# Side-chain replacements in a minibinder for a Mucilaginibacter regulator

The site posed a problem of mixed chemistry: a helical binder had to cover aromatic and aliphatic side chains on strands, loops and helices while accommodating charged groups and backbone among them. The target was a helix-turn-helix transcriptional regulator from an unclassified Mucilaginibacter, possibly just one domain of it.

Target sequence: MIRRLLPAGLLPSDNRIEFFNDPTDQEKSFFITGGIVCRVRQATEDIKQLIRADLAKHPVKAEALVGLGYVADDEQLEKYCSCCFGAYDGQADVVNGRFVHGEYWPCKLRGGICPVEGKLCDALVVNADGAYLTVAEIKVLVLAATGKYNKEIADELDVSDETIKVHLKHIYAKSGTMNKAELVLLALKKNLI

Starting binder, 63 residues: DEAEEIMRPLYLAMTKRIAKYEKSGLIEKLKKKEDLTKEDKEYLEVYKSMKESAKELKEELKQ

Structure prediction before any mutation:
């Protein structure tokens, strides 16, 4: 019998934790663990301590939270989770008490609106070595992953076909992917689409 | 009512993610792919699991 993969934290016996934002209000952060959904602000002290301990390891993120005006403990913890673990994909953000960082999610304030973009939230990391995609590369990746041909991407972004080929070459090199089918998987995995 | 409120964000997150899988065309491409990698198989299984879980949540939310 092939064991079914279940979304993290859905079973009562699954103590992994996945954080996700309310799709209707990205400022509300929730989590699922042991079959129970809870808002981060209303978490037990044990879970709040896990979040606090992780935040303490990241002084740049802690400074960014203060810089945004988040100084009350519950507000800091919720904002931290909202910005760092806002996507839902069924994969755990905490395994055996350890947080898995590097999650990208398309916050509405990305693209130069948020004063702490990339400091509190994570850049789009696409390999184990920490390579990042640029804004231009992300735009190309999303259009390619949604089925656009290079000419259509070039037309939409008002650049040459050759520019698109260069961006795709860089994306393939940075991500270790080799074709558009792998780009679609990458985009889904990174919550771009 | 309180149970419905707390589970609704998860249901919405699941349905949003399922819609992304389906809109991408990836599920259909993977079903036709001759040599599925381990990662391909895991994504198909997560998708199927998530659809089943969302159906169960929908039923609970109606109560």
């Amino acid at each position: 019998m092939i064991r079914r993969l279940l979304p993290a934290g859905l079973l009562p016996s699954d103590n992994r934790i996945e954080f996700f934002n309310d799709p209707t209000d990205q400022e509300k952060s929730f989590f699922i663990t042991g079959g129970i959904v809870c808002r981060v602000r209303q978490a037990t002290e044990d879970i709040k301590q896990l979040i606090r301990a992780d935040l303490a390891k990241h002084p740049v993120k802690a400074e960014a939270l203060v810089g945004l005006g988040y100084v009350a403990d519950d507000e800091q913890l919720e904002k931290y989770c909202s910005c760092c673990f806002g996507a839902y994909d069924g994969q755990a953000d905490v395994v055996n008490g350890r947080f898995v960082h590097g999650e990208y999610w398309p916050c509405k304030l990305r693209g130069g609106i948020c004063p702490v973009e990339g400091k509190l939230c994570d850049a789009l990391v696409v390999n184990a070595d920490g390579a990042y995609l640029t804004v231009a590369e992300i735009k190309v990746l999303v259009l390619a992953a949604t089925g656009k041909y290079n000419k259509e991407i070039a037309d939409e972004l008002d650049v040459s076909d050759e520019t698109i080929k260069v961006h795709l070459k860089h994306i393939y090199a940075k991500s270790g992917t080799m074709n558009k089918a792998e780009l679609v998987l990458l985009a889904l995995k990174k919550n771009l689409i | 009512d309180e149970a419905e409120e707390i589970m609704r964000p998860l249901y919405l997150a699941m349905t949003k993610r399922i819609a992304k899988y389906e809109k991408s065309g990836l599920i259909e491409k993977l079903k036709k792919k001759e040599d599925l990698t381990k990662e391909d198989k895991e994504y198909l299984e997560v998708y199927k699991s998530m659809k089943e879980s969302a159906k169960e949540l929908k039923e609970e939310l109606k109560q």

All structures were predicted, and each outcome was judged from the computed interface rather than from an experiment.

At the start, the binder's first helix lay across the target's Phe20, Phe30, Val37 and Tyr88, its second touched target Leu188, and its third ran beside target Arg4, Leu5 and Leu6. Each round was compared with the parent sequence, meaning the best design up to that point.

## Round 1: aspartate in place of Ser49

Aspartate in place of Ser49, on the binder's third helix, was predicted to be very harmful. Serine had formed a hydrogen bond with the backbone of target Leu5 and rested against target Leu6. Aspartate kept only the Leu6 contact. A carboxylate cannot donate a hydrogen bond, which may explain the loss if the partner was a backbone carbonyl.

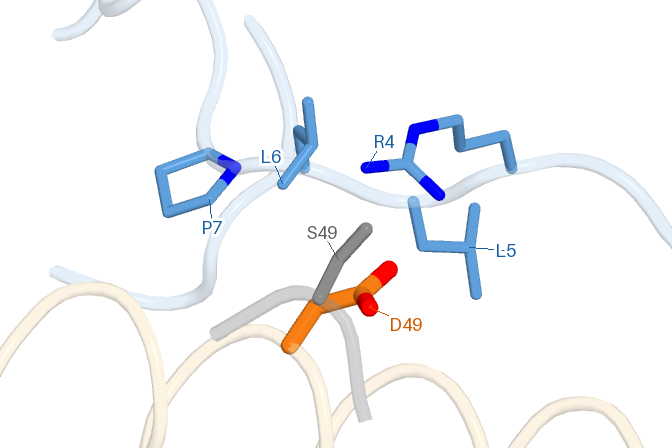
Aspartate in place of binder Ser49 near target Arg4, Leu5, Leu6 and Pro7, with the old side chain gray, the new one orange and target residues blue. In every panel, a dashed line is a polar contact in that particular model; the text goes by what most predictions agree on, which may be fewer bonds.

## Round 2: asparagine in place of Arg17

On the binder's first helix, asparagine in place of Arg17 was expected to reduce affinity sharply. Arginine had lain against target Asp89 and hydrogen-bonded to target Asn191. The variant could not be placed reliably on the target, so its contacts were unknown. A short, neutral amide plausibly lacked the reach and charge that suited this spot.

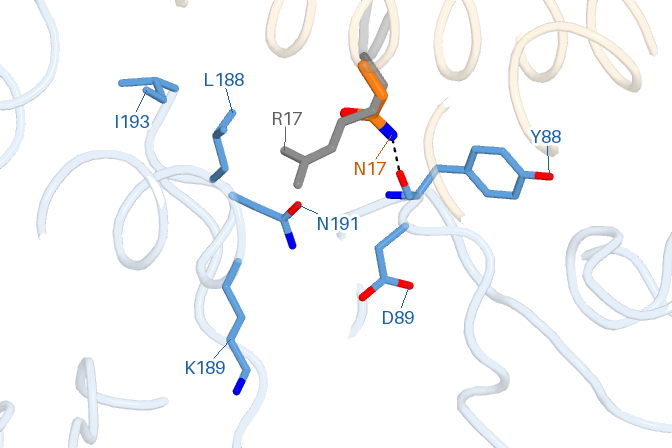
Asparagine in place of binder Arg17, with target Tyr88, Asp89, Leu188 and Asn191.

## Round 3: histidine in place of Arg17

Histidine in place of binder Arg17 was expected to hurt. The ring still met target Asp89, but its hydrogen bond went to the backbone of target Tyr88 instead of to Asn191. This shorter, mostly uncharged side chain apparently reproduced only part of arginine's role, and the parent sequence was retained.

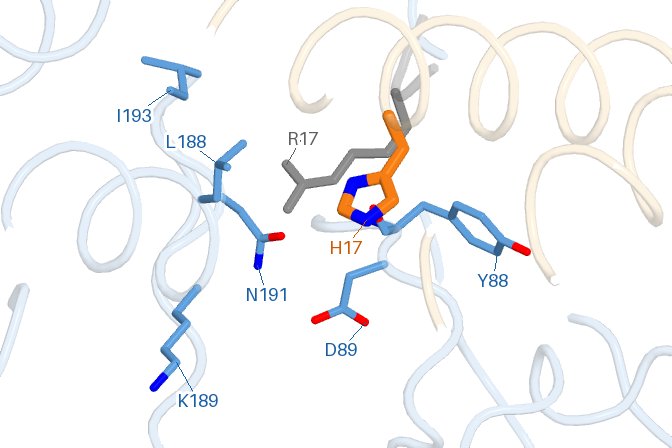
Histidine in place of binder Arg17, with target Tyr88, Asp89 and Asn191.

## Round 4: tyrosine in place of Glu42

Tyrosine in place of Glu42, in the binder's third helix, was predicted to be harmless, though no improvement. Like glutamate, it leaned on target Leu5, and it added a hydrogen bond to target Gln91. Elsewhere, binder Leu10 reached target Ile32 and binder Met14 reached target Pro7, while binder Pro9 left target Asp22. The negative charge seemed dispensable, but the replacement was not carried forward.

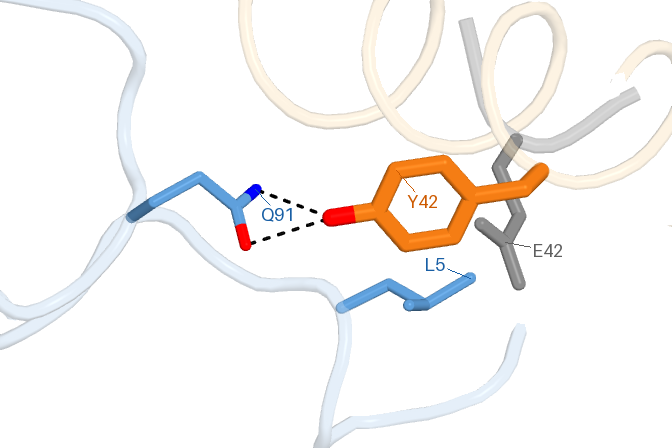
Tyrosine in place of binder Glu42, beside target Leu5 and Gln91.

## Round 5: glycine in place of Glu42

Glycine in place of binder Glu42 was expected to hurt badly. The position no longer touched the target consistently. Binder Glu45 also lost target Leu5 and binder Met7 lost target Val37, although binder Ala13 gained target Pro23. Glutamate and tyrosine both offered carbon atoms to cover Leu5, whereas glycine offered no side chain and may also have loosened the helix.

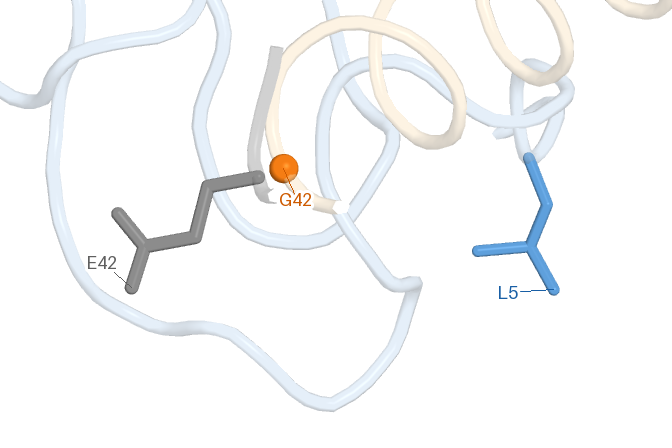
Glycine in place of binder Glu42, beside target Leu5.

## Round 6: asparagine in place of Ser49

Asparagine in place of binder Ser49 was expected to enhance affinity, and it entered the parent sequence. It preserved both the hydrogen bond to the backbone of target Leu5 and the contact with target Leu6. Binder Leu10 gained target Ile32, while binder Pro9 lost target Asp22.

Asparagine resembles aspartate in shape but can donate a hydrogen bond, which supported the idea that this site needed a donor. Its advantage over serine was not evident from the contacts, though the longer amide may have met the backbone at a better angle.

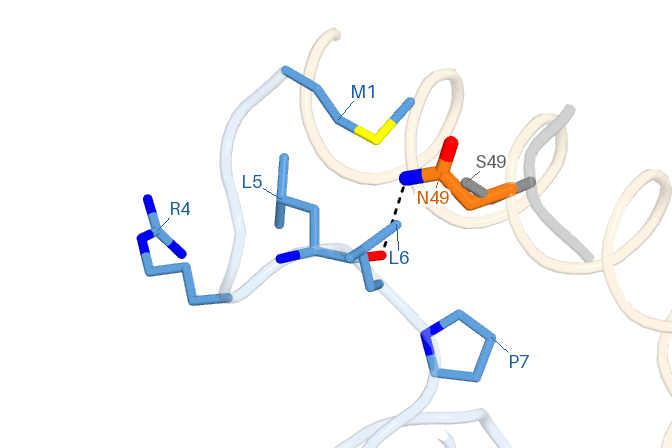
Asparagine in place of binder Ser49, with target Arg4, Leu5, Leu6 and Pro7.

## Round 7: lysine in place of Leu12

A large drop in affinity was expected from lysine in place of Leu12, on the binder's first helix. Leucine had rested against target Pro23. Lysine kept that contact and added a salt bridge to target Asp22 and a hydrogen bond to target Thr24, while binder Leu10 lost target Ile32. These changes did not readily explain the result. Exposed polar pairs may have gained little over their interactions with water, and leucine may have covered the proline ring better.

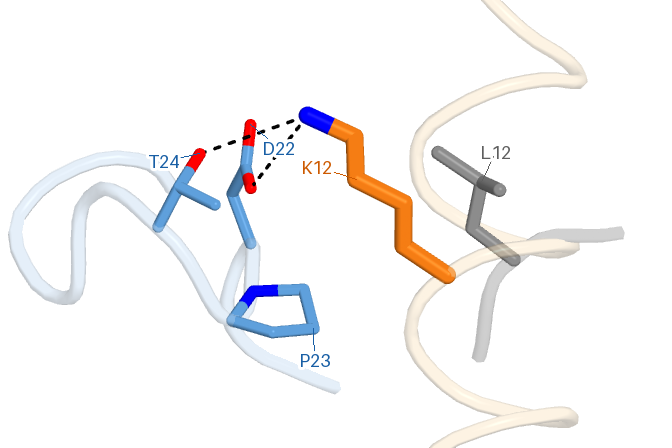
Lysine in place of binder Leu12, with target Asp22, Pro23 and Thr24.

## Round 8: tryptophan in place of Met14

Tryptophan in place of Met14, in the binder's first helix, was predicted to be severely harmful. Methionine had touched target Pro7 and Tyr88, but the variant yielded no dependable binding arrangement. A broad, rigid indole may not have fitted where a slender, flexible chain had lain.

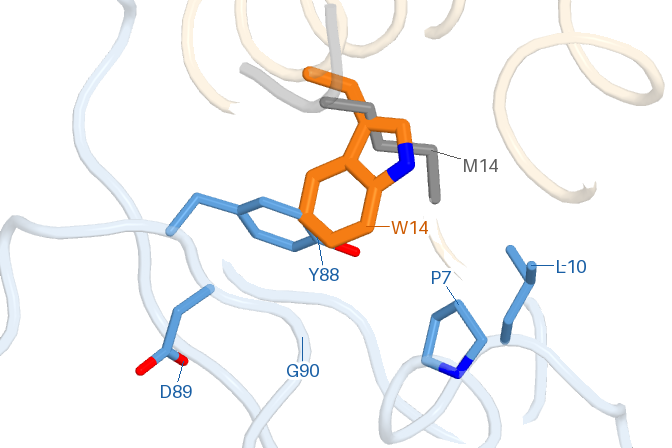
Tryptophan in place of binder Met14 near target Pro7, Tyr88 and Asp89, with the variant laid onto the earlier design's pose.

## Round 9: threonine in place of Asn49

Threonine in place of binder Asn49 was expected to hurt greatly. It stayed against target Leu6 but lost the hydrogen bond to the backbone of target Leu5. Binder Leu10 and Met50 lost target Ile32 and Asp89, respectively, while binder Pro9 regained target Asp22. Threonine has a hydroxyl like serine's, so merely carrying a donor was evidently not enough. Its branching close to the backbone may have turned that group away.

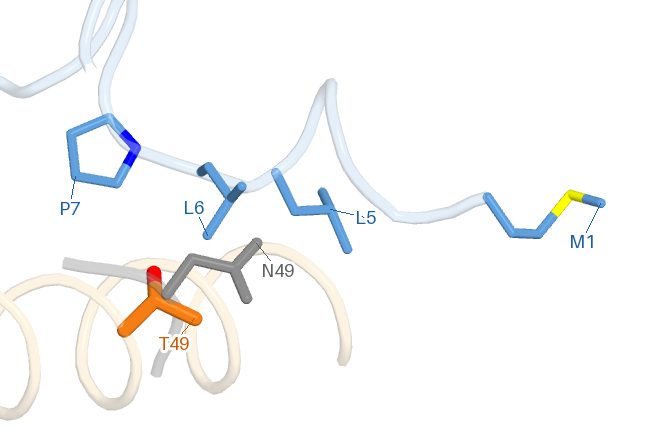
Threonine in place of binder Asn49, with target Leu5, Leu6 and Pro7.

## Round 10: tyrosine in place of Arg17

With tyrosine in place of binder Arg17, affinity was expected to fall steeply. In this parent sequence, arginine touched target Tyr88 and Asp89 and hydrogen-bonded to the Tyr88 backbone. Tyrosine retained only Asp89. Binder Ser24 gained target Leu188, but binder Leu10 lost target Ile32. Alongside the asparagine and histidine results, this suggested that the site preferred a long, flexible, positively charged donor.

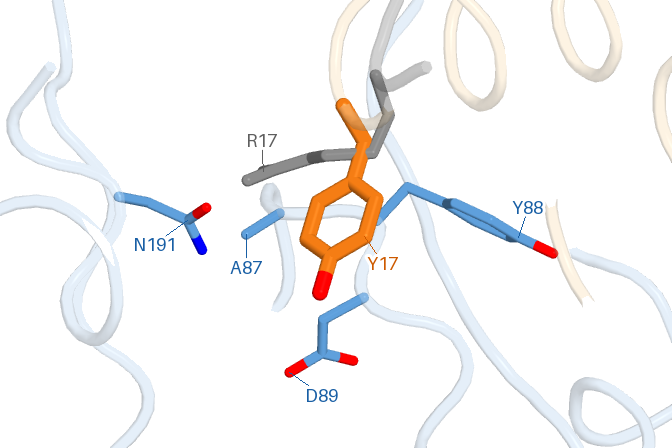
Tyrosine in place of binder Arg17, with target Tyr88, Asp89 and Asn191.

## Round 11: isoleucine in place of Met14

Isoleucine in place of binder Met14 was predicted to be very harmful. No trustworthy pose emerged to compare with methionine's contacts to target Pro7 and Tyr88. Isoleucine is hydrophobic and close to methionine in size, so tryptophan's bulk could not be the whole explanation at this position. An unbranched, adaptable shape seemed to matter.

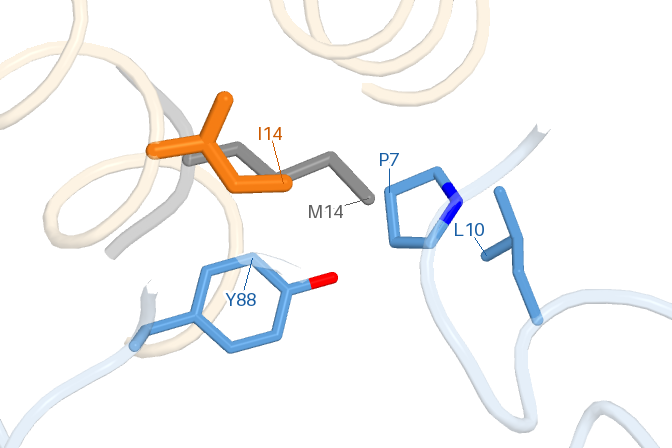
Isoleucine in place of binder Met14, with target Pro7, Leu10 and Tyr88.

## Round 12: phenylalanine in place of Ser53

Phenylalanine in place of Ser53, on the binder's third helix, was expected to reduce affinity substantially. Serine had only grazed the target's Pro7 and Leu10. The ring made a firmer contact with target Leu10, while the binder's own Leu10 lost target Ile32. Although the new pairing was hydrophobic, the extra bulk may have disturbed the seating of the helices.

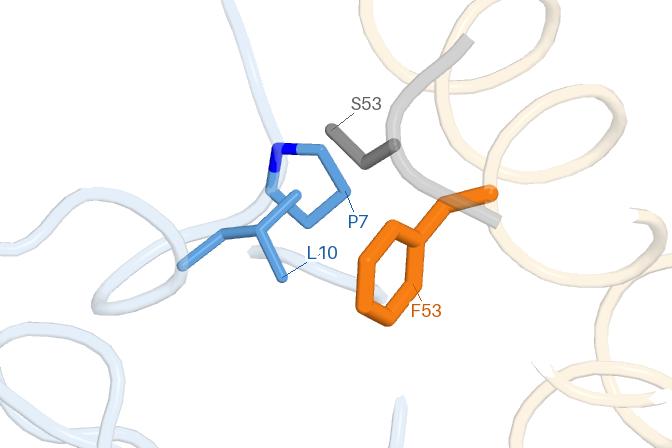
Phenylalanine in place of binder Ser53, beside target Pro7 and Leu10.

## Round 13: alanine in place of Ile6 and lysine in place of Val46

Alanine in place of binder Ile6, together with lysine in place of binder Val46, was predicted to be helpful, and both were carried forward. On the first helix, isoleucine had touched target Val37, whereas alanine touched both Val37 and Phe30. On the third, lysine met target Leu5 as valine had, presumably through its carbon chain.

Binder Pro9 gained target Asp22, binder Lys20 gained target Leu192, and binder Met50 exchanged target Asp89 for Pro7, while binder Leu10 lost target Ile32. The smaller residue may have let the first helix settle closer, but neither replacement was tested alone, so the credit belonged to the pair.

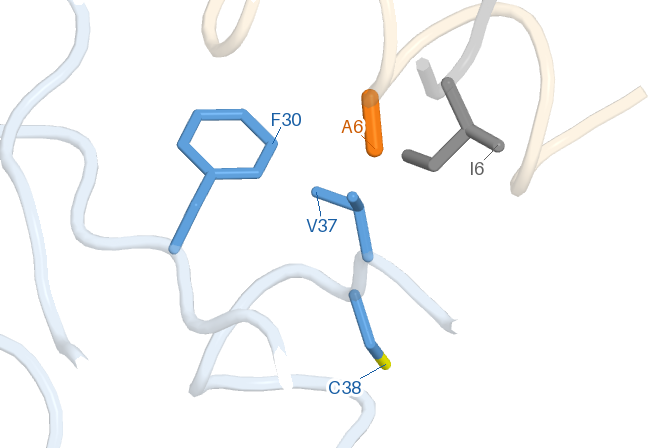
Alanine in place of binder Ile6, with target Phe30, Val37 and Cys38.

## Round 14: proline in place of Met14 and leucine in place of Lys20

Proline in place of Met14 and leucine in place of Lys20, both on the binder's first helix, were together expected to hurt severely. Methionine had rested on target Tyr88, while lysine had hydrogen-bonded to the backbone of target Asn191 and touched target Leu192. The variant's position on the target was left uncertain. Proline tends to disrupt helices and leucine's side chain cannot hydrogen-bond, so either or both could have been responsible.

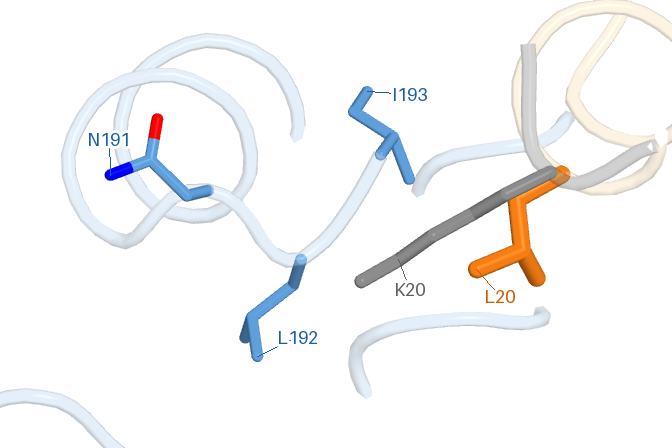
Leucine in place of binder Lys20 near target Asn191, Leu192 and Ile193, with the variant laid onto the earlier design's pose.

## Round 15: isoleucine in place of Met50

Isoleucine in place of Met50, on the binder's third helix, was predicted to be harmful. Methionine had spanned target Pro7 and Tyr88; isoleucine kept Tyr88 but met Asp89 instead of Pro7. Binder Ala6 lost target Phe30 and binder Pro9 lost target Asp22. Binder Leu10 regained target Ile32 and binder Lys38 moved away from the like-charged target Arg4, but these did not compensate. The branched chain perhaps shifted how the binder sat.

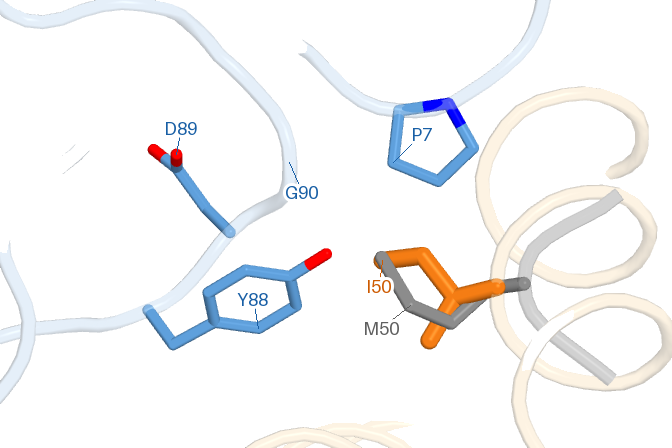
Isoleucine in place of binder Met50, with target Pro7, Tyr88 and Asp89.

## Round 16: valine in place of Pro9

Valine in place of Pro9, in the binder's first helix, was expected to help and joined the parent sequence. It kept proline's contacts with target Asp22 and Phe30 and added target Phe20. Nearby, binder Glu2 reached target Gln42, binder Glu5 formed a salt bridge with target Lys28, and binder Ala6 met target Cys38. Valine probably suited the aromatic patch, and restoring a backbone NH may have made the helix more regular.

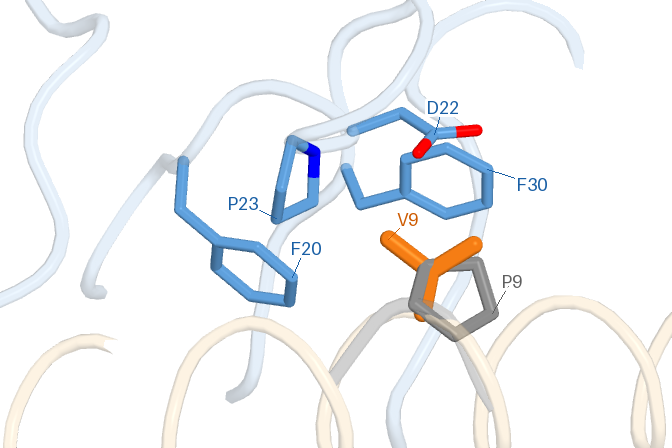
Valine in place of binder Pro9, with target Phe20, Asp22, Pro23 and Phe30.

## Round 17: lysine in place of Arg17 and isoleucine in place of Lys46

Combining lysine in place of binder Arg17 with isoleucine in place of binder Lys46 was expected to reduce affinity. Lys17 still touched target Asp89, but hydrogen-bonded to the backbone of target Leu188, whereas arginine had reached that of Ile193. Ile46 maintained the contact with target Leu5.

Binder Lys20 gave up target Asn191 and Leu192 for Ile193, binder Ala13 traded target Phe20 for Pro23, and binder Tyr21 gained target Leu188. This rearrangement may have been costly, but it could not be assigned to either replacement.

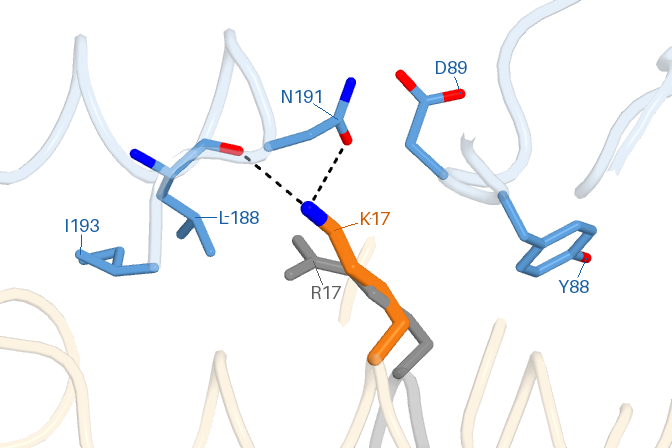
Lysine in place of binder Arg17, with target Asp89, Leu188, Asn191 and Ile193.

## Round 18: aspartate in place of Glu5

Aspartate in place of Glu5, early in the binder's first helix, was predicted to be harmless, with essentially no change. The shorter acid lost the salt bridge to target Lys28 and made no lasting contact. Binder Glu2, Ala6 and Leu26 also lost target Gln42, Cys38 and Ile193, respectively. These interactions apparently contributed little, and the parent sequence kept glutamate.

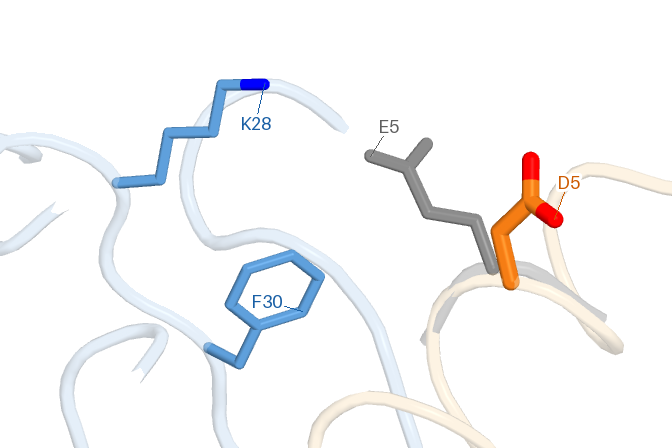
Aspartate in place of binder Glu5, beside target Lys28 and Phe30.

## What the target favored

The best design came from round 16 and carried Ala6, Val9, Lys46 and Asn49. Its interface was modelled with confidence, and it was expected to bind much better than the starting design.

Final binder: DEAEEAMRVLYLAMTKRIAKYEKSGLIEKLKKKEDLTKEDKEYLEKYKNMKESAKELKEELKQ

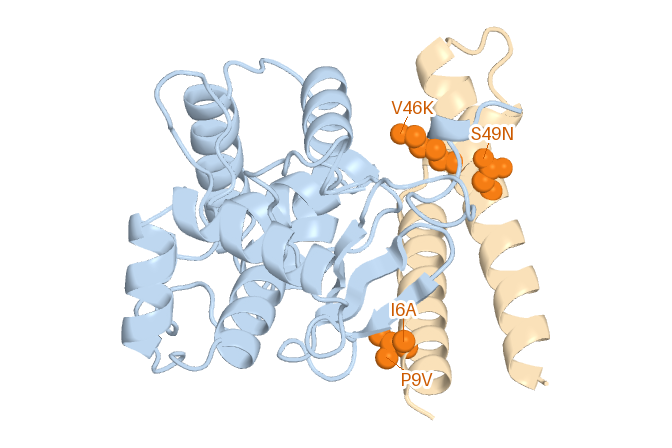
The final complex, with the target pale blue, the binder pale orange and the side chains that differ from the start as orange spheres.

The predictions favored compact nonpolar side chains along the first helix, where binder Ala6, Val9, Leu10 and Ala13 together covered target Phe20, Phe30, Val37 and Tyr88. They also favored leucine at binder position 12 against target Pro23, and flexible, unbranched methionines at positions 14 and 50 against target Tyr88.

Beside target Leu5, the models preferred a side chain large enough to make contact at binder position 42, and a well-placed hydrogen-bond donor at 49, with asparagine ahead of serine. Lys46, which also touched Leu5, was supported only in combination with Ala6. At binder position 17, arginine was the best residue tried, lying against target Asp89 within reach of several hydrogen-bond partners.

The predictions argued against glycine at binder position 42, aspartate or threonine at 49, shorter or aromatic residues at 17, isoleucine at 14 or 50, and large rings at 14 or 53. Extra polar contacts at positions 12 and 42 brought no predicted gain, so the models appeared to reward close fit and the hydrogen bond to the target's Leu5 backbone more than new bonds at the margins.